# A minibinder against the phosphatase KdsC

A phenylalanine in a loop near the target's amino terminus stood out in the binding site, its ring surrounded by side chains from neighbouring strands of a 63-residue minibinder. The target was KdsC, the 3-deoxy-D-manno-octulosonate 8-phosphate phosphatase from Pseudomonadota.

Target sequence: MSQKKGFDFPLDKAADIRMLILDVDGVFTDGSIIMDKNGDEHKAFNVRDGHGIKMIQRAGIQVAIITGRISPVVEQRATDLGIEYVIQKCLNKAEGLARLEHESGIPASQCAMMGDDVIDLPPMYACGLSLAPADAHLSVLNHVDWISDHPGGRGAIRQAAEGLLLAIDAWDEVVFKRYNVSPEDCGW

Starting binder sequence: MLVEFGRDRANVRVRNGRVTVLMQTEAGERVFHKFESIEEFRQKMPKLYEQLVANPEYRKYFQ

Modelled complex:
Amino acid sequence: MSQKKGFDFPLDKAADIRMLILDVDGVFTDGSIIMDKNGDEHKAFNVRDGHGIKMIQRAGIQVAIITGRISPVVEQRATDLGIEYVIQKCLNKAEGLARLEHESGIPASQCAMMGDDVIDLPPMYACGLSLAPADAHLSVLNHVDWISDHPGGRGAIRQAAEGLLLAIDAWDEVVFKRYNVSPEDCGW
Amino acid sequence: MLVEFGRDRANVRVRNGRVTVLMQTEAGERVFHKFESIEEFRQKMPKLYEQLVANPEYRKYFQ
Repeated sequence: MSQKKGFDFPLDKAADIRMLILDVDGVFTDGSIIMDKNGDEHKAFNVRDGHGIKMIQRAGIQVAIITGRISPVVEQRATDLGIEYVIQKCLNKAEGLARLEHESGIPASQCAMMGDDVIDLPPMYACGLSLAPADAHLSVLNHVDWISDHPGGRGAIRQAAEGLLLAIDAWDEVVFKRYNVSPEDCGW
Repeated sequence: MLVEFGRDRANVRVRNGRVTVLMQTEAGERVFHKFESIEEFRQKMPKLYEQLVANPEYRKYFQ
């Protein structure tokens, strides 16, 4: 029985990926809903996950967000990270994926998607690569191609980004050239 | 290509004639190898190469 977690990143399946599609709650974040006394929603994002996104963008992999919720904080984070495709208030994420295909020109077969709950499964079935954080719902863990060692909002995106860099042979140009850091130094 | 290699595990990818090998030893150590050609890979890791090409499913990546 082959493992599908951590080290076992599916480098062959990932070699043709041109876009990484991310859910927000439970992927960018730990899934917490944080509200203040005024009813304003706050989200906590991980800076190392953000750096992972910047690294794959430098390698030419586009990043997109599809979320069922609507939040100005998500728009701000996407702007800060240079994420071009943001689809919020998306009740049917398979339709959101179809919109991304049309707008980007990148077919679903060249998209990777990380999600954590059952709402993410329909678009994942169409993607060329499906990913989950360590703490995703069991139904997602049972269906995805790969599971990060790290939970949502705490390194799952970063590990997936690093796996993608290895799969497209971009580690030296994007990571080693700038930071003198090998894959072994990062747990690969 | 995820394979058992002796008591170790290897995650191997061939792309544009270059070979990436991620090794995890039985003790859990991680070792990264990059080869600029399939021939370099064959010369430097001949036993792993022979194991991969012996599998018809993987042989196609080395042709």

That residue, Phe7, formed a hydrophobic patch with the target's Leu11, Leu166 and Trp188, accompanied by the acidic Asp8, Asp169, Asp172 and Glu184. All structures were modelled, so every effect on binding is a prediction rather than a measurement. Each round made one substitution in the template, meaning the best design up to that point.

Round 1. Lys34Glu reversed a charge on the binder's fourth strand, where the lysine formed salt bridges with target Asp169 and Asp172. With it in place, the binder was predicted to underperform the template by a wide margin. No reliable bound arrangement emerged, plausibly because attraction to the aspartates had become repulsion.

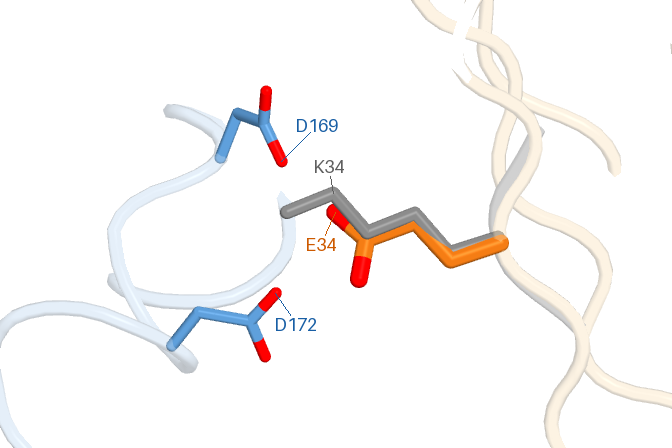
Lys34Glu overlaid on the template's pose, with the old side chain gray, the new one orange, and target Asp169 and Asp172 blue. These views use one predicted model apiece and draw its polar contacts as dashes; the text counts only contacts that most of the models share.

Round 2. Arg30Ala shortened a fourth-strand side chain that lay against target Phe7, Gly187 and Trp188 and hydrogen-bonded to the Gly187 backbone. The substitution decreased the binder's predicted affinity. Its placement became uncertain, but a methyl group could presumably supply neither arginine's reach nor its hydrogen bond.

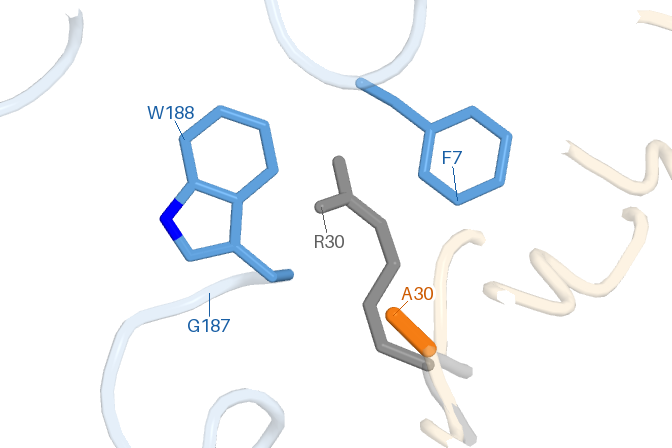
Arg30Ala overlaid on the template's pose, with target Phe7, Gly187 and Trp188.

Round 3. Arg18Pro replaced the third-strand arginine that paired with target Asp169. With proline in place, the target was predicted to be engaged less well than by the template. The new contacts could not be assigned, although proline lacks the charge for that pairing and may also have distorted the strand.

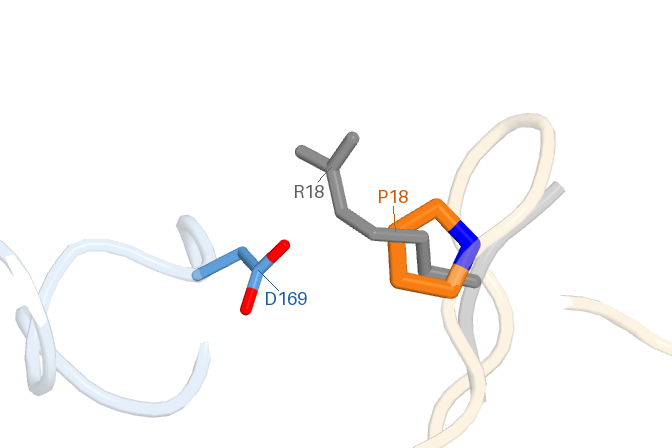
Arg18Pro overlaid on the template's pose, beside target Asp169.

Round 4. Arg9Leu altered the second strand, where arginine touched target Phe7 and formed a salt bridge with Asp8. Compared with the template, it produced looser predicted binding. The complex was poorly defined; leucine's hydrophobic surface probably did not repay the lost charge.

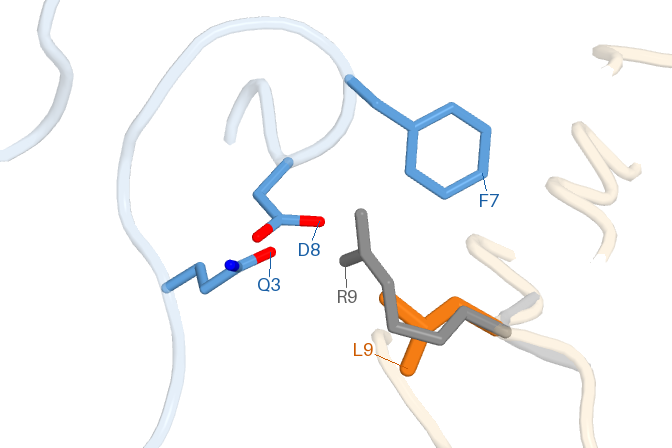
Arg9Leu overlaid on the template's pose, with target Gln3, Phe7 and Asp8.

Round 5. Arg30Val put a branched side chain in place of the arginine contacting target Phe7, Gly187 and Trp188. Relative to the template, this binder showed a loss of computed affinity and could not be placed with confidence. Valine generally suits strands, so its sharing alanine's fate suggested a need for length or hydrogen bonding.

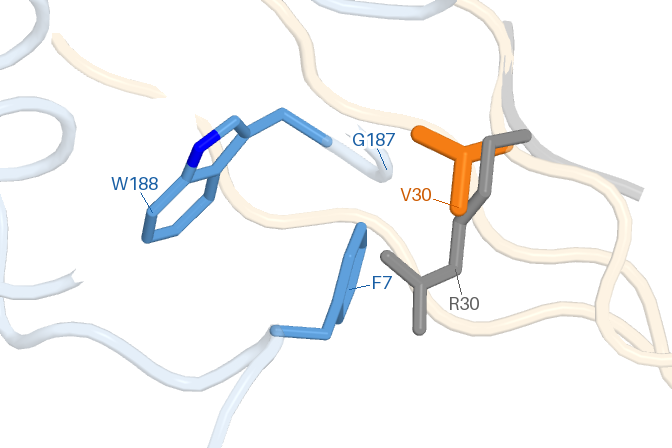
Arg30Val overlaid on the template's pose, with target Phe7, Gly187 and Trp188.

Round 6. Arg9Phe introduced a ring where arginine met target Phe7 and Asp8. With it in place, the modelled binder appeared to fall far short of the template. No dependable geometry was obtained. As with leucine, the salt bridge was no longer possible, and the rigid ring may have been harder to accommodate.

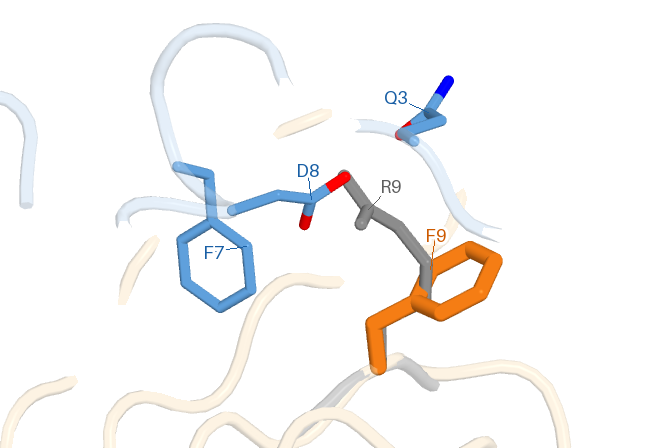
Arg9Phe overlaid on the template's pose, with target Gln3, Phe7 and Asp8.

Round 7. Asn11Ile replaced a second-strand asparagine that hydrogen-bonded to the target backbone at Phe7 and Phe9 and rested against target Phe7 and Leu11. The substitution sharply decreased predicted affinity, leaving the binding mode unresolved. Isoleucine has no amide and would probably have left those backbone groups without partners.

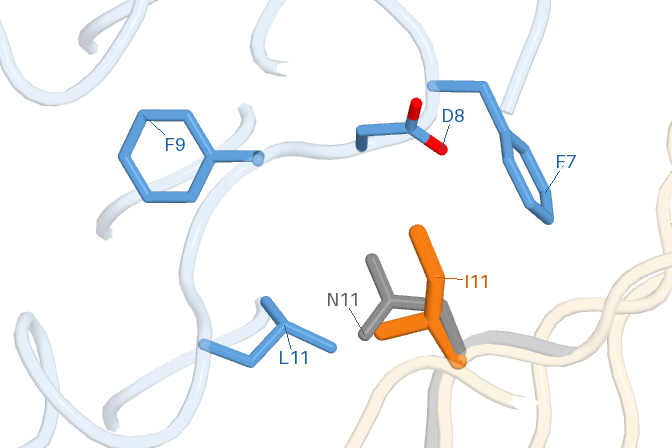
Asn11Ile overlaid on the template's pose, with target Phe7, Asp8, Phe9 and Leu11.

Round 8. Leu2Phe enlarged a first-strand residue that leaned on target Asp8. With phenylalanine there, predicted engagement of the target was poorer than with the template. The model was too uncertain for its contacts to explain why.

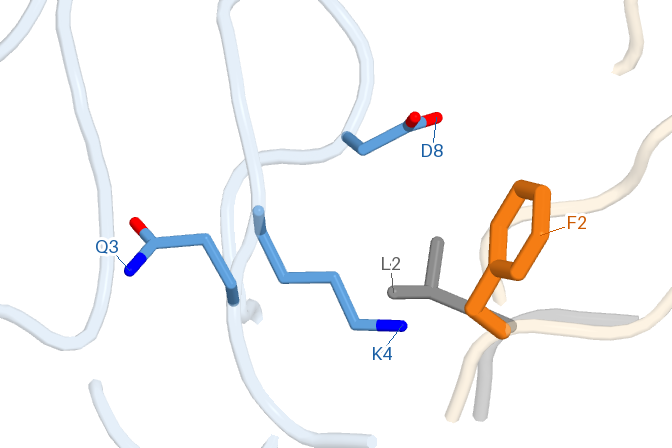
Leu2Phe with target Gln3, Lys4 and Asp8.

Round 9. Leu22Val trimmed the third-strand leucine seated among target Phe7, Leu166 and Trp188. It produced much looser computed binding than the template, with no well-defined complex. The shorter valine probably could not fill the hydrophobic patch.

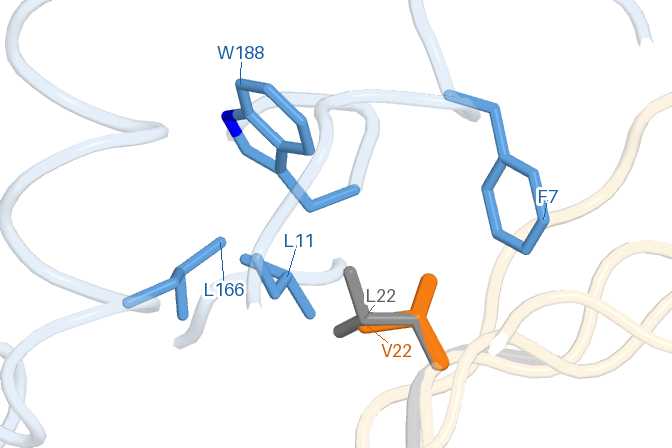
Leu22Val overlaid on the template's pose, with target Phe7, Leu11, Leu166 and Trp188.

Round 10. Phe32Tyr added a hydroxyl to a fourth-strand residue that lay against target Pro183 and Glu184 and bonded to Glu184 through its own backbone. In comparison to the template, this binder showed a gain in predicted affinity and became the new template. Tyrosine kept those contacts, and binder Arg30 now also touched Glu184. The hydroxyl may have suited the acidic surroundings, although it made no new hydrogen bond in this model.

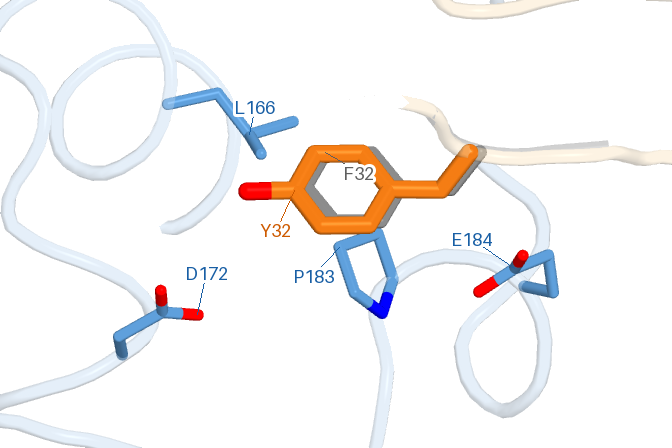
Phe32Tyr with target Leu166, Asp172, Pro183 and Glu184.

Round 11. Arg13Gly removed a second-strand side chain that contacted target Leu11, hydrogen-bonded to the Ala167 backbone and formed a salt bridge with Asp169. With glycine in place, the binder was predicted to outbind the template by far, and the substitution was carried forward. Gly13 only grazed target Leu11, but binder Met1 now lay against target Asp12, binder Leu2 reached target Lys4, and binder Tyr32 hydrogen-bonded to target Asp172. Removing bulk probably let the rest of the sheet settle more favourably, outweighing the arginine's own contacts.

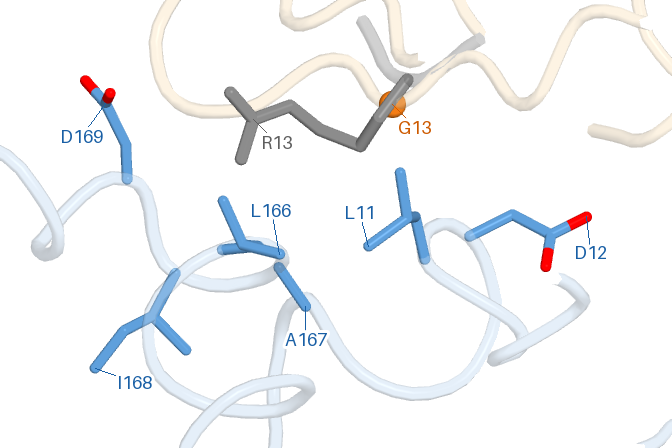
Arg13Gly with target Leu11, Asp12 and Leu166 through Asp169.

Round 12. Arg9Leu was made in the updated template, where the arginine paired with target Asp8. The substitution decreased predicted affinity. Leucine rested on target Phe7, but the salt bridge was gone and binder Leu2 lost touch with target Lys4. Charge again seemed worth more here than hydrophobic contact.

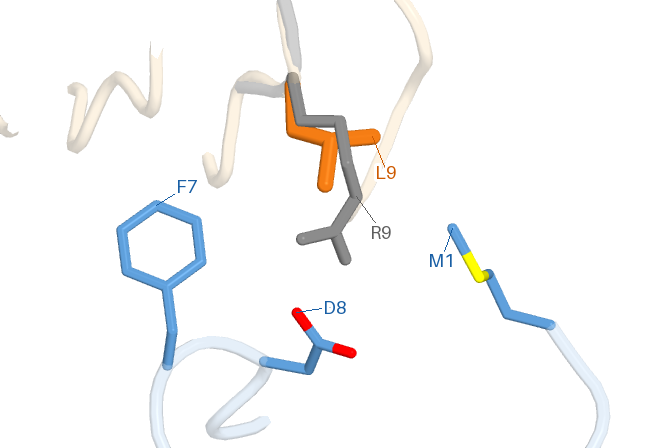
Arg9Leu with target Met1, Phe7 and Asp8.

Round 13. Gly13Met added a long side chain where glycine scarcely met target Leu11. With methionine in place, the target was predicted to be engaged far less well than by the template. Methionine contacted target Leu11 and Ala167, while binder Met1, Arg15 and Leu22 lost their packing against target Asp12, Ala15 and Leu11, respectively. This supported the inference that bulk here, charged or not, hindered the fit elsewhere.

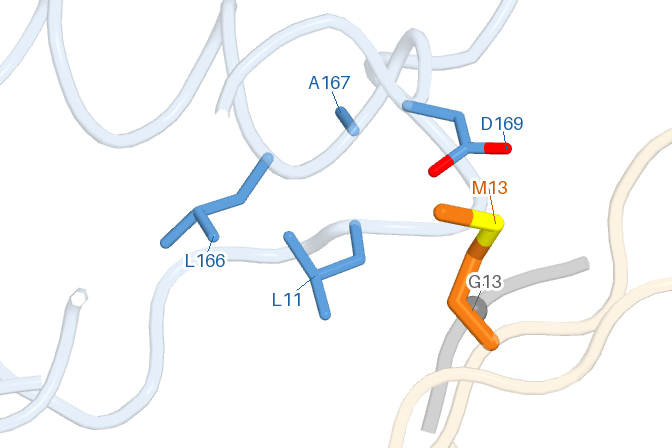
Gly13Met with target Leu11, Leu166, Ala167 and Asp169.

Round 14. Gln24Tyr replaced a third-strand glutamine that flanked target Phe7. Compared with the template, it produced far looser predicted binding. No trustworthy arrangement was found; the larger ring may have crowded Phe7.

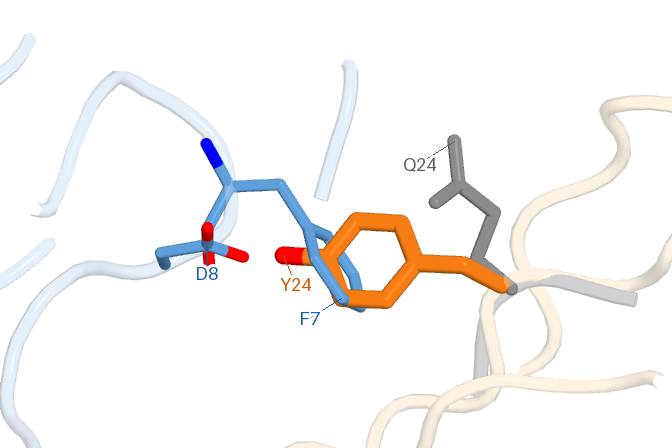
Gln24Tyr overlaid on the template's pose, with target Phe7 and Asp8.

Round 15. Arg18Tyr exchanged an arginine that both lay against target Asp169 and formed a salt bridge with it. Relative to the template, this binder showed a loss of modelled affinity. Tyrosine still touched Asp169, but the ion pair disappeared, as did the bond from binder Tyr32 to target Asp172. Together with the proline result, this pointed to a preference for positive charge.

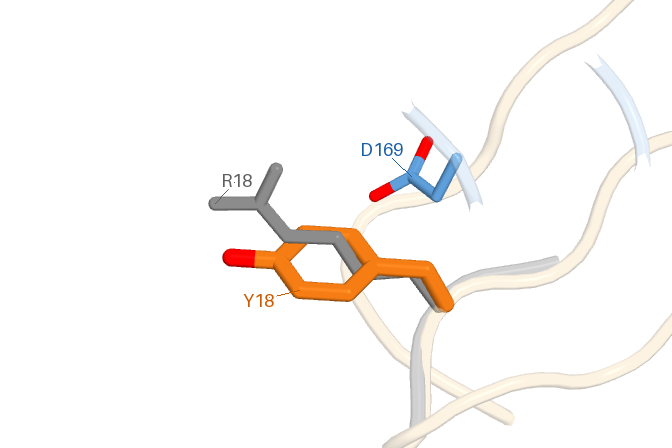
Arg18Tyr beside target Asp169.

Round 16. Asn11Gln added a methylene to the side chain that bonded to the target backbone at Phe7 and Phe9. With it in place, the binder was predicted to trail far behind the template. Glutamine bonded to the backbone of Asp8 and Phe9 instead, keeping contact with target Leu11 but not Phe7. Binder Leu2 also left target Lys4, and binder Tyr32 lost its bond to target Asp172. The position apparently needed the amide held at asparagine's length.

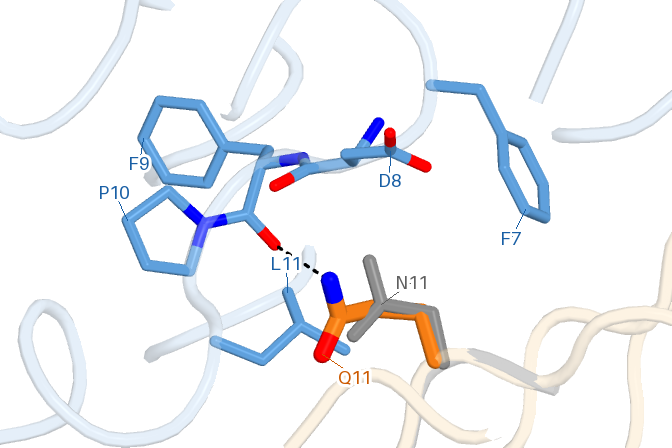
Asn11Gln with target Phe7 through Leu11.

Round 17. Tyr32Ile removed the phenol that covered target Pro183 and Glu184 and hydrogen-bonded to Asp172. The substitution greatly decreased computed affinity, and the binder's position became uncertain. Isoleucine presumably could replace neither the flat ring nor the hydroxyl.

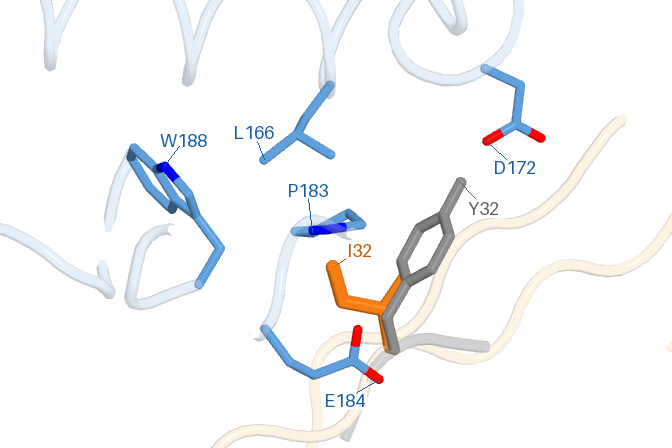
Tyr32Ile overlaid on the template's pose, with target Leu166, Asp172, Pro183, Glu184 and Trp188.

Round 18. Tyr32Lys put a positive charge where tyrosine met target Asp172, Pro183 and Glu184. With lysine in place, predicted engagement of the target was far poorer than with the template. Lysine formed a salt bridge with Asp172 and touched Pro183, but lost Glu184, while binder Leu2 and Leu22 parted from target Lys4 and Trp188, respectively. An ion pair seemed a poor exchange for the ring's packing.

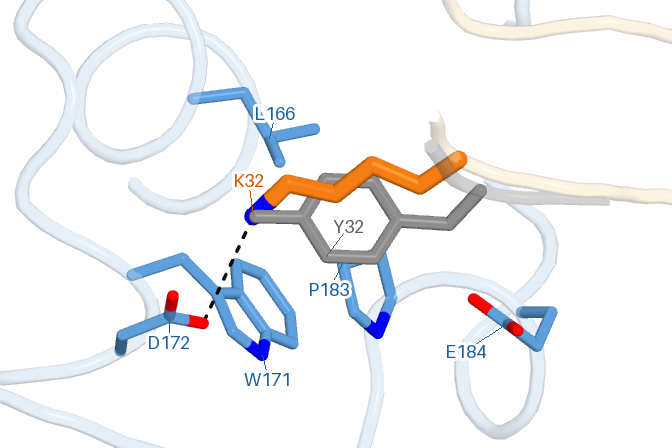
Tyr32Lys with target Leu166, Trp171, Asp172, Pro183 and Glu184.

The best design overall was Arg13Gly + Phe32Tyr, which had a confidently modelled interface and was predicted to bind far better than the starting binder.

Final binder sequence: MLVEFGRDRANVGVRNGRVTVLMQTEAGERVYHKFESIEEFRQKMPKLYEQLVANPEYRKYFQ

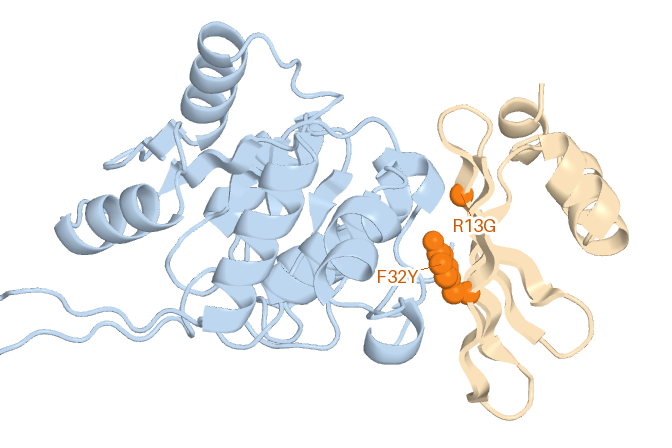
The final complex, with the target pale blue, the binder pale orange and the side chains that differ from the start as orange spheres.

The predictions favoured a sheet that covered the target's hydrophobic patch with binder Leu22, flanked target Phe7 with binder Gln24 and the long Arg30, and bonded to the adjoining backbone through the short amide of binder Asn11. They also favoured positive charges at binder positions 9, 18 and 34, facing target Asp8, Asp169 and Asp172. Binder position 32 did best with an aromatic ring, preferably tyrosine, and position 13 with glycine. The changes to avoid were removing or reversing those charges, shortening Leu22 or Arg30, lengthening Asn11 or making it nonpolar, giving up the ring at position 32, and adding bulk at positions 2, 13 or 24.